# An antibody against an archaeal cofactor biosynthesis protein

The target is a protein from a Desulfurococcaceae archaeon that contains a dinitrogenase iron-molybdenum cofactor biosynthesis domain. The sequence shown may cover just one domain.

Target: MSIAVLTCKGSIVTSYDEAEELVVYDMDSRTVKLLLKKPSSIEVLEDLFEDQGYDFWVFITTSISEYMREVIEYMGVKVQIVRSGSLREVLEELFVL

Starting antibody Fv: VH: QVQLQQPGAELVKPGASVKLSCKASGYTLKRLYMHWVKQRPGHGLEWIGEIYLYSGKTNYNEKIQKKATLTADKSSSTAFMQLSSLTSEDSAVYYCARGGGISVFLVWGAGTTVTVSS VL: DILLTQSPAILSVSPGERVSFSCRASQSVSDFLHWYQQRTNGSPRLLIKYASTLESGIPSRFSGSGSGTDFTLSINSVESEDIANYYCQQTFSAPLTFGSGTKLEIK

Here is the predicted structure of the unmutated complex.
Amino acid sequence: MSIAVLTCKGSIVTSYDEAEELVVYDMDSRTVKLLLKKPSSIEVLEDLFEDQGYDFWVFITTSISEYMREVIEYMGVKVQIVRSGSLREVLEELFVL
Amino acid sequence: QVQLQQPGAELVKPGASVKLSCKASGYTLKRLYMHWVKQRPGHGLEWIGEIYLYSGKTNYNEKIQKKATLTADKSSSTAFMQLSSLTSEDSAVYYCARGGGISVFLVWGAGTTVTVSS
Amino acid sequence: DILLTQSPAILSVSPGERVSFSCRASQSVSDFLHWYQQRTNGSPRLLIKYASTLESGIPSRFSGSGSGTDFTLSINSVESEDIANYYCQQTFSAPLTFGSGTKLEIK
Repeated sequence: MSIAVLTCKGSIVTSYDEAEELVVYDMDSRTVKLLLKKPSSIEVLEDLFEDQGYDFWVFITTSISEYMREVIEYMGVKVQIVRSGSLREVLEELFVL
Repeated sequence: QVQLQQPGAELVKPGASVKLSCKASGYTLKRLYMHWVKQRPGHGLEWIGEIYLYSGKTNYNEKIQKKATLTADKSSSTAFMQLSSLTSEDSAVYYCARGGGISVFLVWGAGTTVTVSS
Repeated sequence: DILLTQSPAILSVSPGERVSFSCRASQSVSDFLHWYQQRTNGSPRLLIKYASTLESGIPSRFSGSGSGTDFTLSINSVESEDIANYYCQQTFSAPLTFGSGTKLEIK
């Protein structure tokens, strides 16, 4: 039901600009649903949020431009800034809290 | 120290149902995921599903025939797995295992050996 | 399903030798790969979590490495108590899956 999206390069959560992939993570099952190449445009990103049939809860990155943050939040998805770390470490922090 | 207590054995007839228990001790279960794993003799390990004890929410392995229904009793810190319509292929050792928020299996029960025979 | 292929099925070594267990995933599991030991008539015991993190209470002769698709569990000096089956498990994607296991035998 609740879906997080994380910006990643390899197994590391990175800034939006550095990322090569988006990890679509199911907060309920605590598993990855999709591993997607980072969209090349805002339009493709918007399609991701609209077409997947998921209730996107949060977009997680280490840094992102104010413009892109506003785009994502306009679509109803909360942006959350975290420290850089492995996918595992970032996910562990989310669930401990 | 966390421990998971399972009965050692269950003998059942084909077509019947059995309800297996897994009682946790030594910690609060409000934020615990209990997983169930099947191991047939001479075979590997197969994940059946999980239950979040706080809410009773379940996730099942959708790639295998559904035989199991997972439930929990928070007041007794006990998870249950009911197996239905038993056949000889359901004869196995069934483990419960405690998972964390991202599903590493930290503690395992000793297992319940289910034998389905006529 | 993410298939975990463990090889070889049986390892037979002398005491004191170094041994390595292979686990290969059909697609990336990041570092969400864990190793378990199961002695005869015992339940599984967690050895290594997240590819390389040694679980508390596990002897330091055990180590793990890898990420993505190729993973290795190692014992740097095998002891007789290490006779067991060893399983890898991924928790990256549902359904959670285990490898078929590698049996360690001591000559």

The site spanned a loop and strand from Asp28 to Leu35, the loop bearing Ser11, and a helix carrying Leu87, Arg88, Leu91 and Glu92. Antibody residues are marked VH or VL and numbered sequentially along each chain, while unmarked residues belong to the target.

All structures and effects on binding here were computed, and none has been tested experimentally. Each round made one swap in the baseline, the best design up to that point.

## The light-chain loops

The first round tried VL Phe32Leu in CDR-L1, where the ring had rested against Leu87, Arg88 and Leu91 on the helix. The variant ranked worse and could not be placed reliably on the target. Leucine is also hydrophobic, but its shorter, branched side chain may not have reached across the same patch.

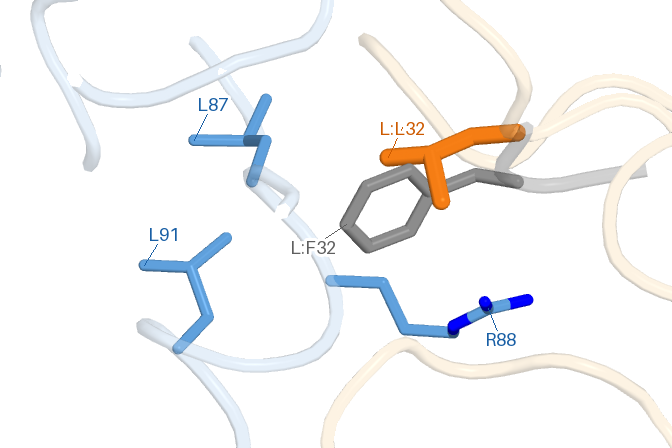
VL Phe32Leu beside Leu87, Arg88 and Leu91, with the old side chain in gray, the new one in orange and target residues in blue. The close-ups each come from a single predicted structure, whose polar contacts are dashed; the discussion ignores those that don't recur across predictions.

VL Phe32Ser put a small polar residue in place of the same helix-facing ring. Predicted affinity fell, and the binding mode was uncertain. Serine probably left the nonpolar surface of the helix uncovered.

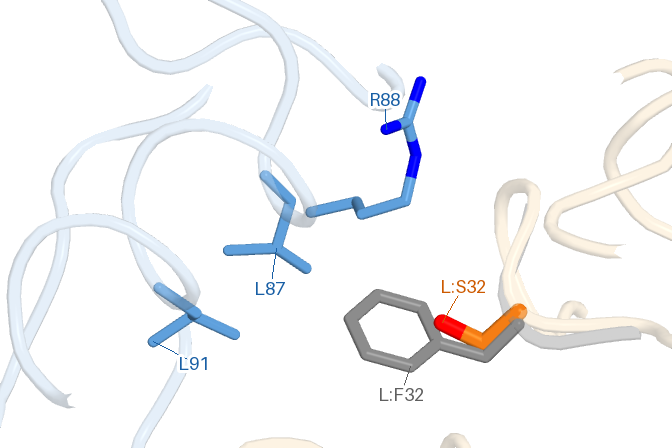
VL Phe32Ser, overlaid on the baseline pose, near Leu87, Arg88 and Leu91.

In CDR-L3, VL Leu96Gln changed a residue that only grazed Thr31. It ranked worse, with no dependable model of the complex. So faint a contact does not explain the result, though the leucine may have helped support the antibody's own loops.

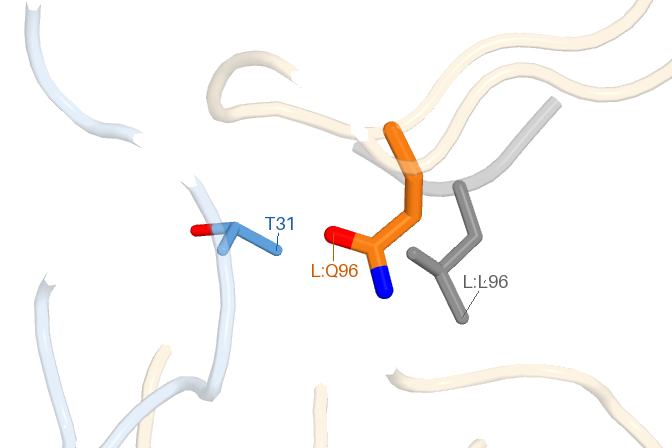
VL Leu96Gln near Thr31.

VL Tyr50Arg replaced a CDR-L2 ring lying against Arg88. Predicted affinity dropped, and the antibody's position became unclear. An aromatic ring can pack well along an arginine, whereas a second positive charge may have repelled it.

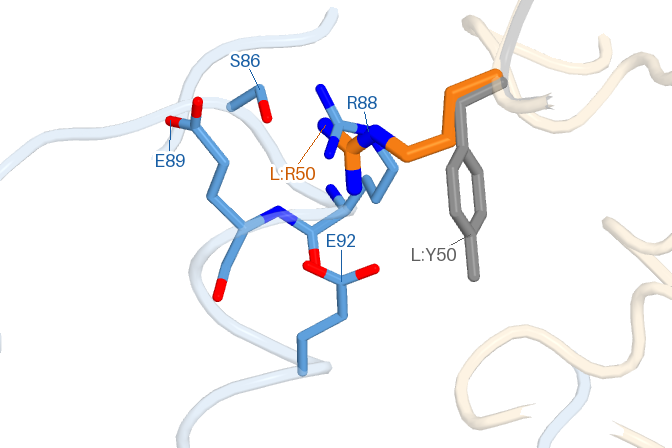
VL Tyr50Arg, overlaid on the baseline pose, with Ser86, Arg88, Glu89 and Glu92.

Back in CDR-L1, VL Ser30Leu altered a residue that hydrogen-bonded to Ser11. This design ranked worse than the baseline and gave no trustworthy pose. Leucine's side chain cannot form hydrogen bonds, which likely made it a poor partner for Ser11.

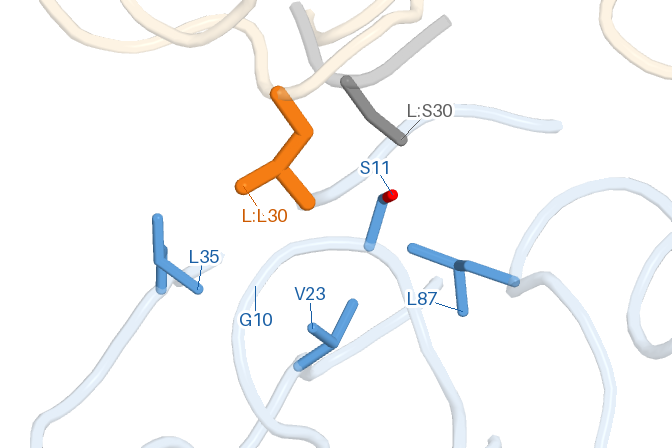
VL Ser30Leu among Gly10, Ser11, Val23, Leu35 and Leu87.

VL Ser30Asp offered Ser11 a carboxylate in place of that hydrogen-bonding hydroxyl. Predicted affinity rose, and the variant became the baseline. The aspartate kept the hydrogen bond and also packed against Ser11, while VL Phe92 picked up contact with Leu35. Together with the leucine result, this suggested that the position suited a compact polar group able to accept a hydrogen bond.

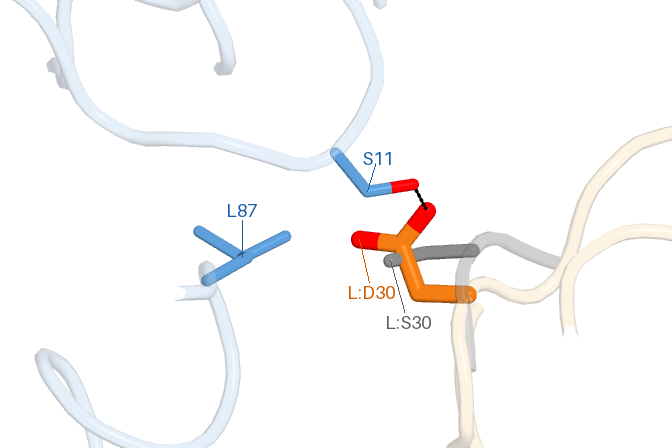
VL Ser30Asp with Ser11 and Leu87.

The next round tested VL Phe32Gln. In the new baseline, the ring sat against Leu87 and Arg88. The swap ranked far worse, and no convincing pose emerged. Glutamine has more reach than serine, but its polar amide was probably a poor match for the leucine and the hydrocarbon stem of the arginine.

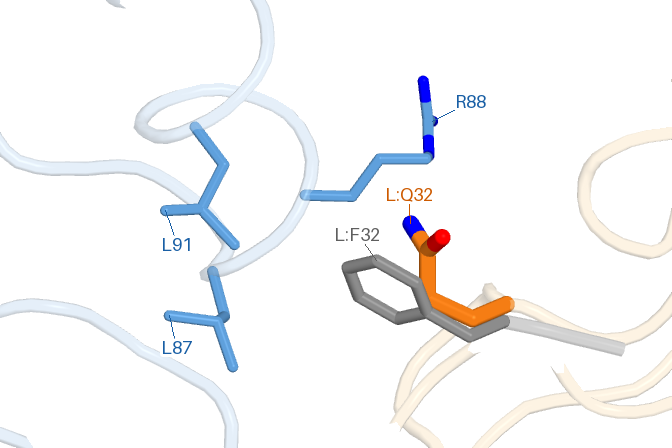
VL Phe32Gln, overlaid on the baseline pose, facing Leu87, Arg88 and Leu91.

## The target's loop and strand

VH Glu50Leu, in CDR-H2, replaced the glutamate that formed a salt bridge with Arg30. Predicted affinity fell sharply, and the complex could not be modeled with confidence. The likely cause was that Arg30 lost its countercharge and faced a nonpolar group instead.

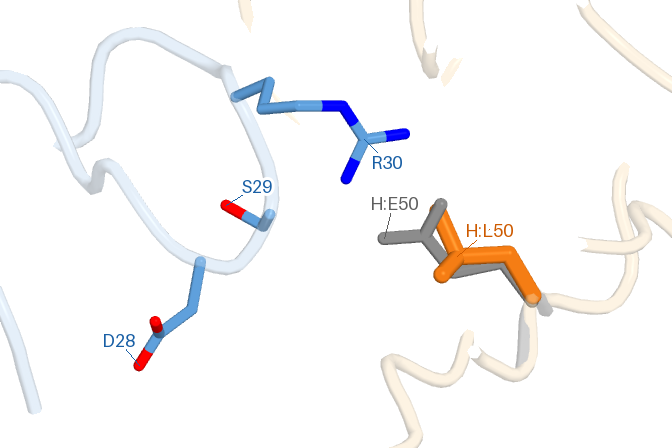
VH Glu50Leu, overlaid on the baseline pose, near Asp28, Ser29 and Arg30.

VL Ser28Asn changed a CDR-L1 residue with no consistent target contact. The ranking was about the same, so the serine stayed. Asparagine just brushed Leu35, apparently too lightly to matter.

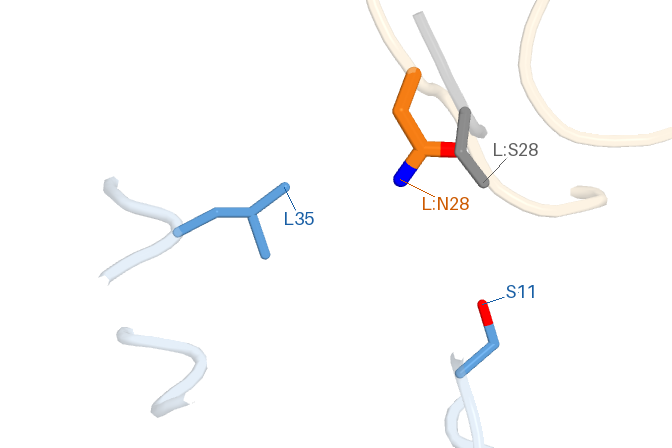
VL Ser28Asn with Ser11 and Leu35.

In CDR-H3, VH Ser103Asn lengthened a side chain that hydrogen-bonded to Arg30. It ranked better and was carried forward. The asparagine kept a hydrogen bond to Arg30 and added bonds to the backbone of Ser29 and Arg30, although VH Gly101 lost its backbone hydrogen bond to Arg30. An amide can both donate and accept, and its extra reach toward the target's backbone seems to have outweighed that loss.

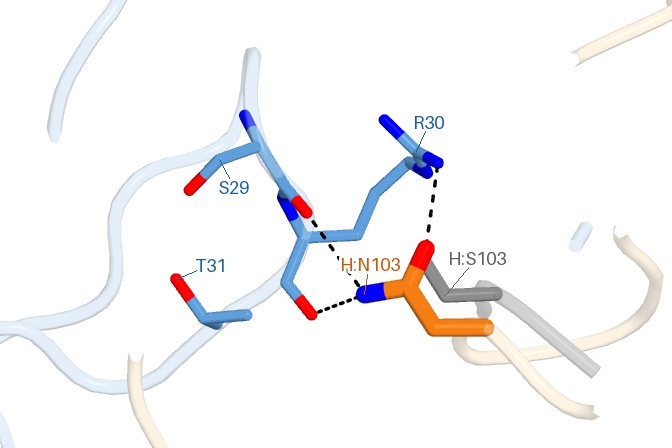
VH Ser103Asn beside Ser29, Arg30 and Thr31.

VH Tyr33Trp enlarged the CDR-H1 ring that leaned on Arg30. Predicted affinity held roughly steady, and the baseline kept its tyrosine. Tryptophan packed against the same arginine, suggesting that either aromatic face would serve.

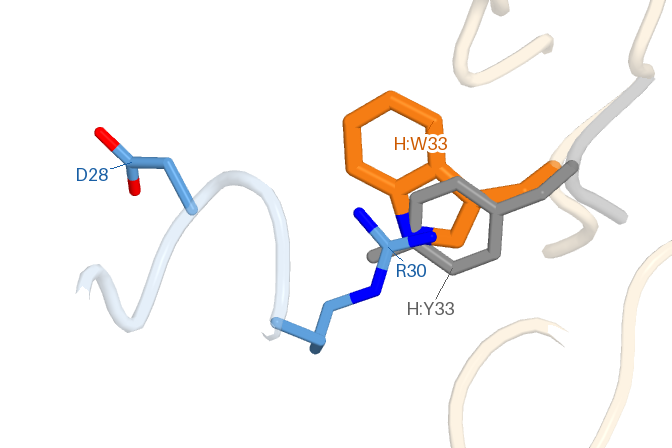
VH Tyr33Trp with Asp28 and Arg30.

VH Asn59Leu swapped a CDR-H2 residue nestled against Ser29. The variant ranked about level with the baseline and was not adopted. Leucine made only glancing contact with Ser29, so close packing here probably contributed little.

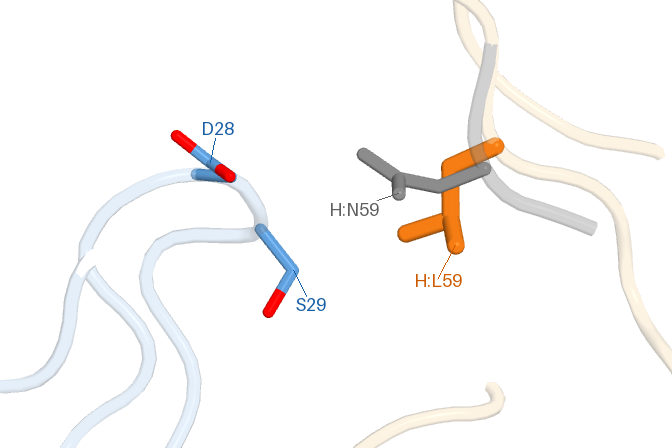
VH Asn59Leu near Asp28 and Ser29.

## The helix and the neighboring strand

VL Phe32Met returned to the CDR-L1 ring, which now touched Leu87, Arg88 and Leu91. Predicted affinity was essentially unchanged, and phenylalanine was retained. Methionine packed against Leu87 and Arg88 but not Leu91, and VL Ala94 gained contact with Thr31. Being long, flexible and nonpolar, it may have covered the patch in a way that leucine, serine and glutamine could not, though those were tried on earlier baselines.

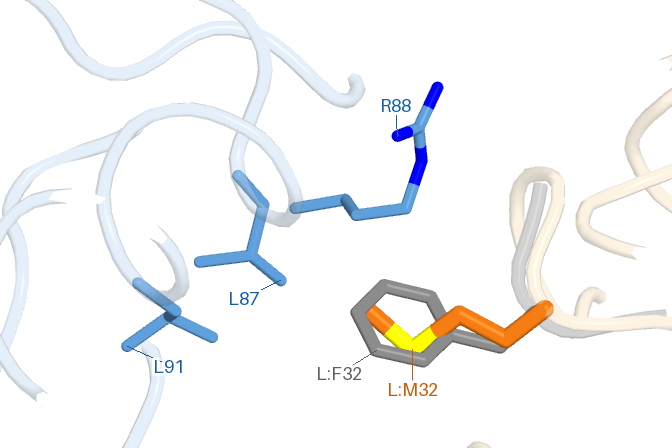
VL Phe32Met against Leu87, Arg88 and Leu91.

VL Phe92Glu changed a CDR-L3 residue that both packed against Val32 and shared a backbone-to-backbone hydrogen bond with it. The design ranked far worse, leaving its placement in doubt. Glutamate could in principle make the same backbone bond, so the trouble more likely came from trading a ring for a charge beside a hydrophobic valine.

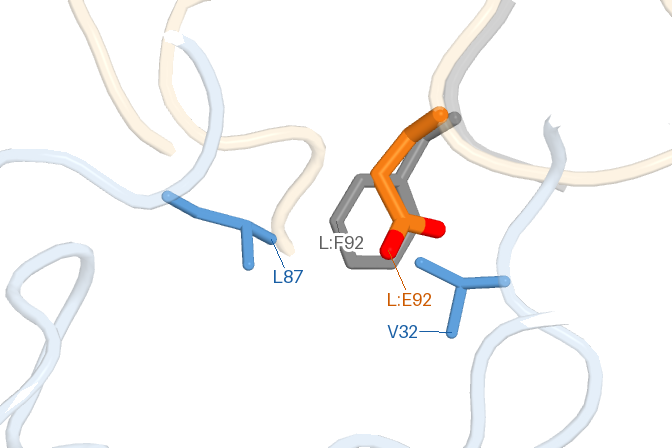
VL Phe92Glu, overlaid on the baseline pose, with Val32 and Leu87.

VL Asp31Gly removed a CDR-L1 side chain that lay against Arg88 and formed a salt bridge with it. Predicted affinity dropped steeply. Glycine made no lasting contact with the target. Losing the charge pair was the probable reason, and a more flexible loop may have added to the cost.

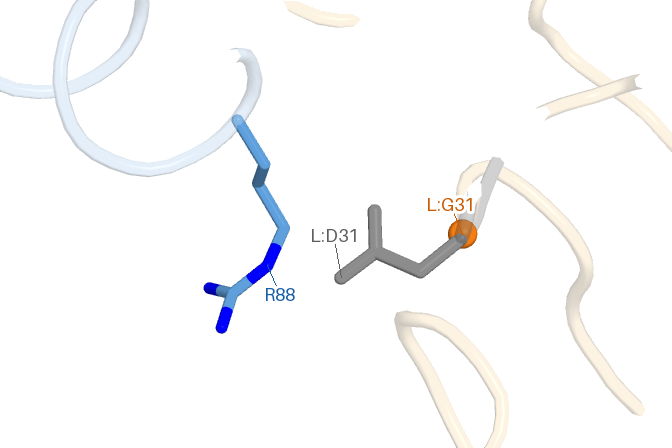
VL Asp31Gly opposite Arg88.

VH Ile102Leu moved the branch point of a CDR-H3 side chain that packed against Arg30 and Leu91. The variant ranked far better and became the baseline. Leucine packed against Leu91 and Glu92, and VH Gly101 regained its backbone hydrogen bond to Arg30. The two side chains are the same size, so shape was the likely explanation: branching farther from the backbone may have fitted the helix better and let the loop settle beside Arg30.

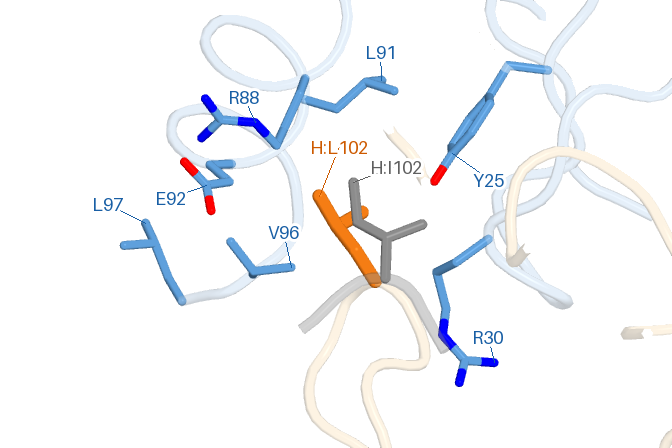
VH Ile102Leu amid Tyr25, Arg30, Arg88, Leu91 and Glu92.

## The interface as a whole

The best design combined VL Ser30Asp + VH Ser103Asn + VH Ile102Leu. It ranked far better than the starting antibody, and its interface was predicted with confidence.

Final design: VH: QVQLQQPGAELVKPGASVKLSCKASGYTLKRLYMHWVKQRPGHGLEWIGEIYLYSGKTNYNEKIQKKATLTADKSSSTAFMQLSSLTSEDSAVYYCARGGGLNVFLVWGAGTTVTVSS VL: DILLTQSPAILSVSPGERVSFSCRASQSVDDFLHWYQQRTNGSPRLLIKYASTLESGIPSRFSGSGSGTDFTLSINSVESEDIANYYCQQTFSAPLTFGSGTKLEIK

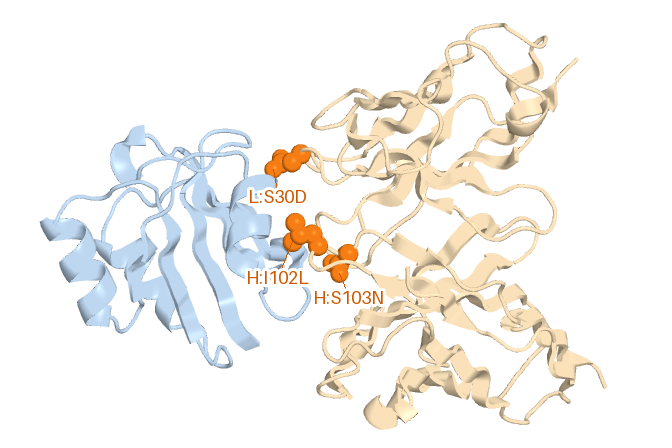
The final complex, with the target in pale blue, the antibody in pale orange and the changed side chains as orange spheres.

The predictions favored an acidic partner and an aromatic neighbor for each of the site's arginines. Arg30 paired with VH Glu50 and lay against VH Tyr33, where tryptophan did about as well. Arg88 paired with VL Asp31 and lay against VL Tyr50.

They also favored nonpolar side chains of the proper shape on the hydrophobic patches: leucine at VH 102 against Leu91, phenylalanine or methionine at VL 32 against the helix, and phenylalanine at VL 92 over Val32 and Leu35. The polar edges preferred compact hydrogen-bonding groups, with aspartate at VL 30 for Ser11 and asparagine at VH 103 for the Ser29 and Arg30 backbone. VL 28 and VH 59 were indifferent to the swaps tried.

By the same predictions, a binder should avoid losing either salt bridge, placing a positive charge beside Arg88, or putting shorter or polar side chains at VL 32. Glutamate at VL 92 and leucine at VL 30 were also disfavored, as was glutamine at VL 96, even though the leucine there made little contact with the target.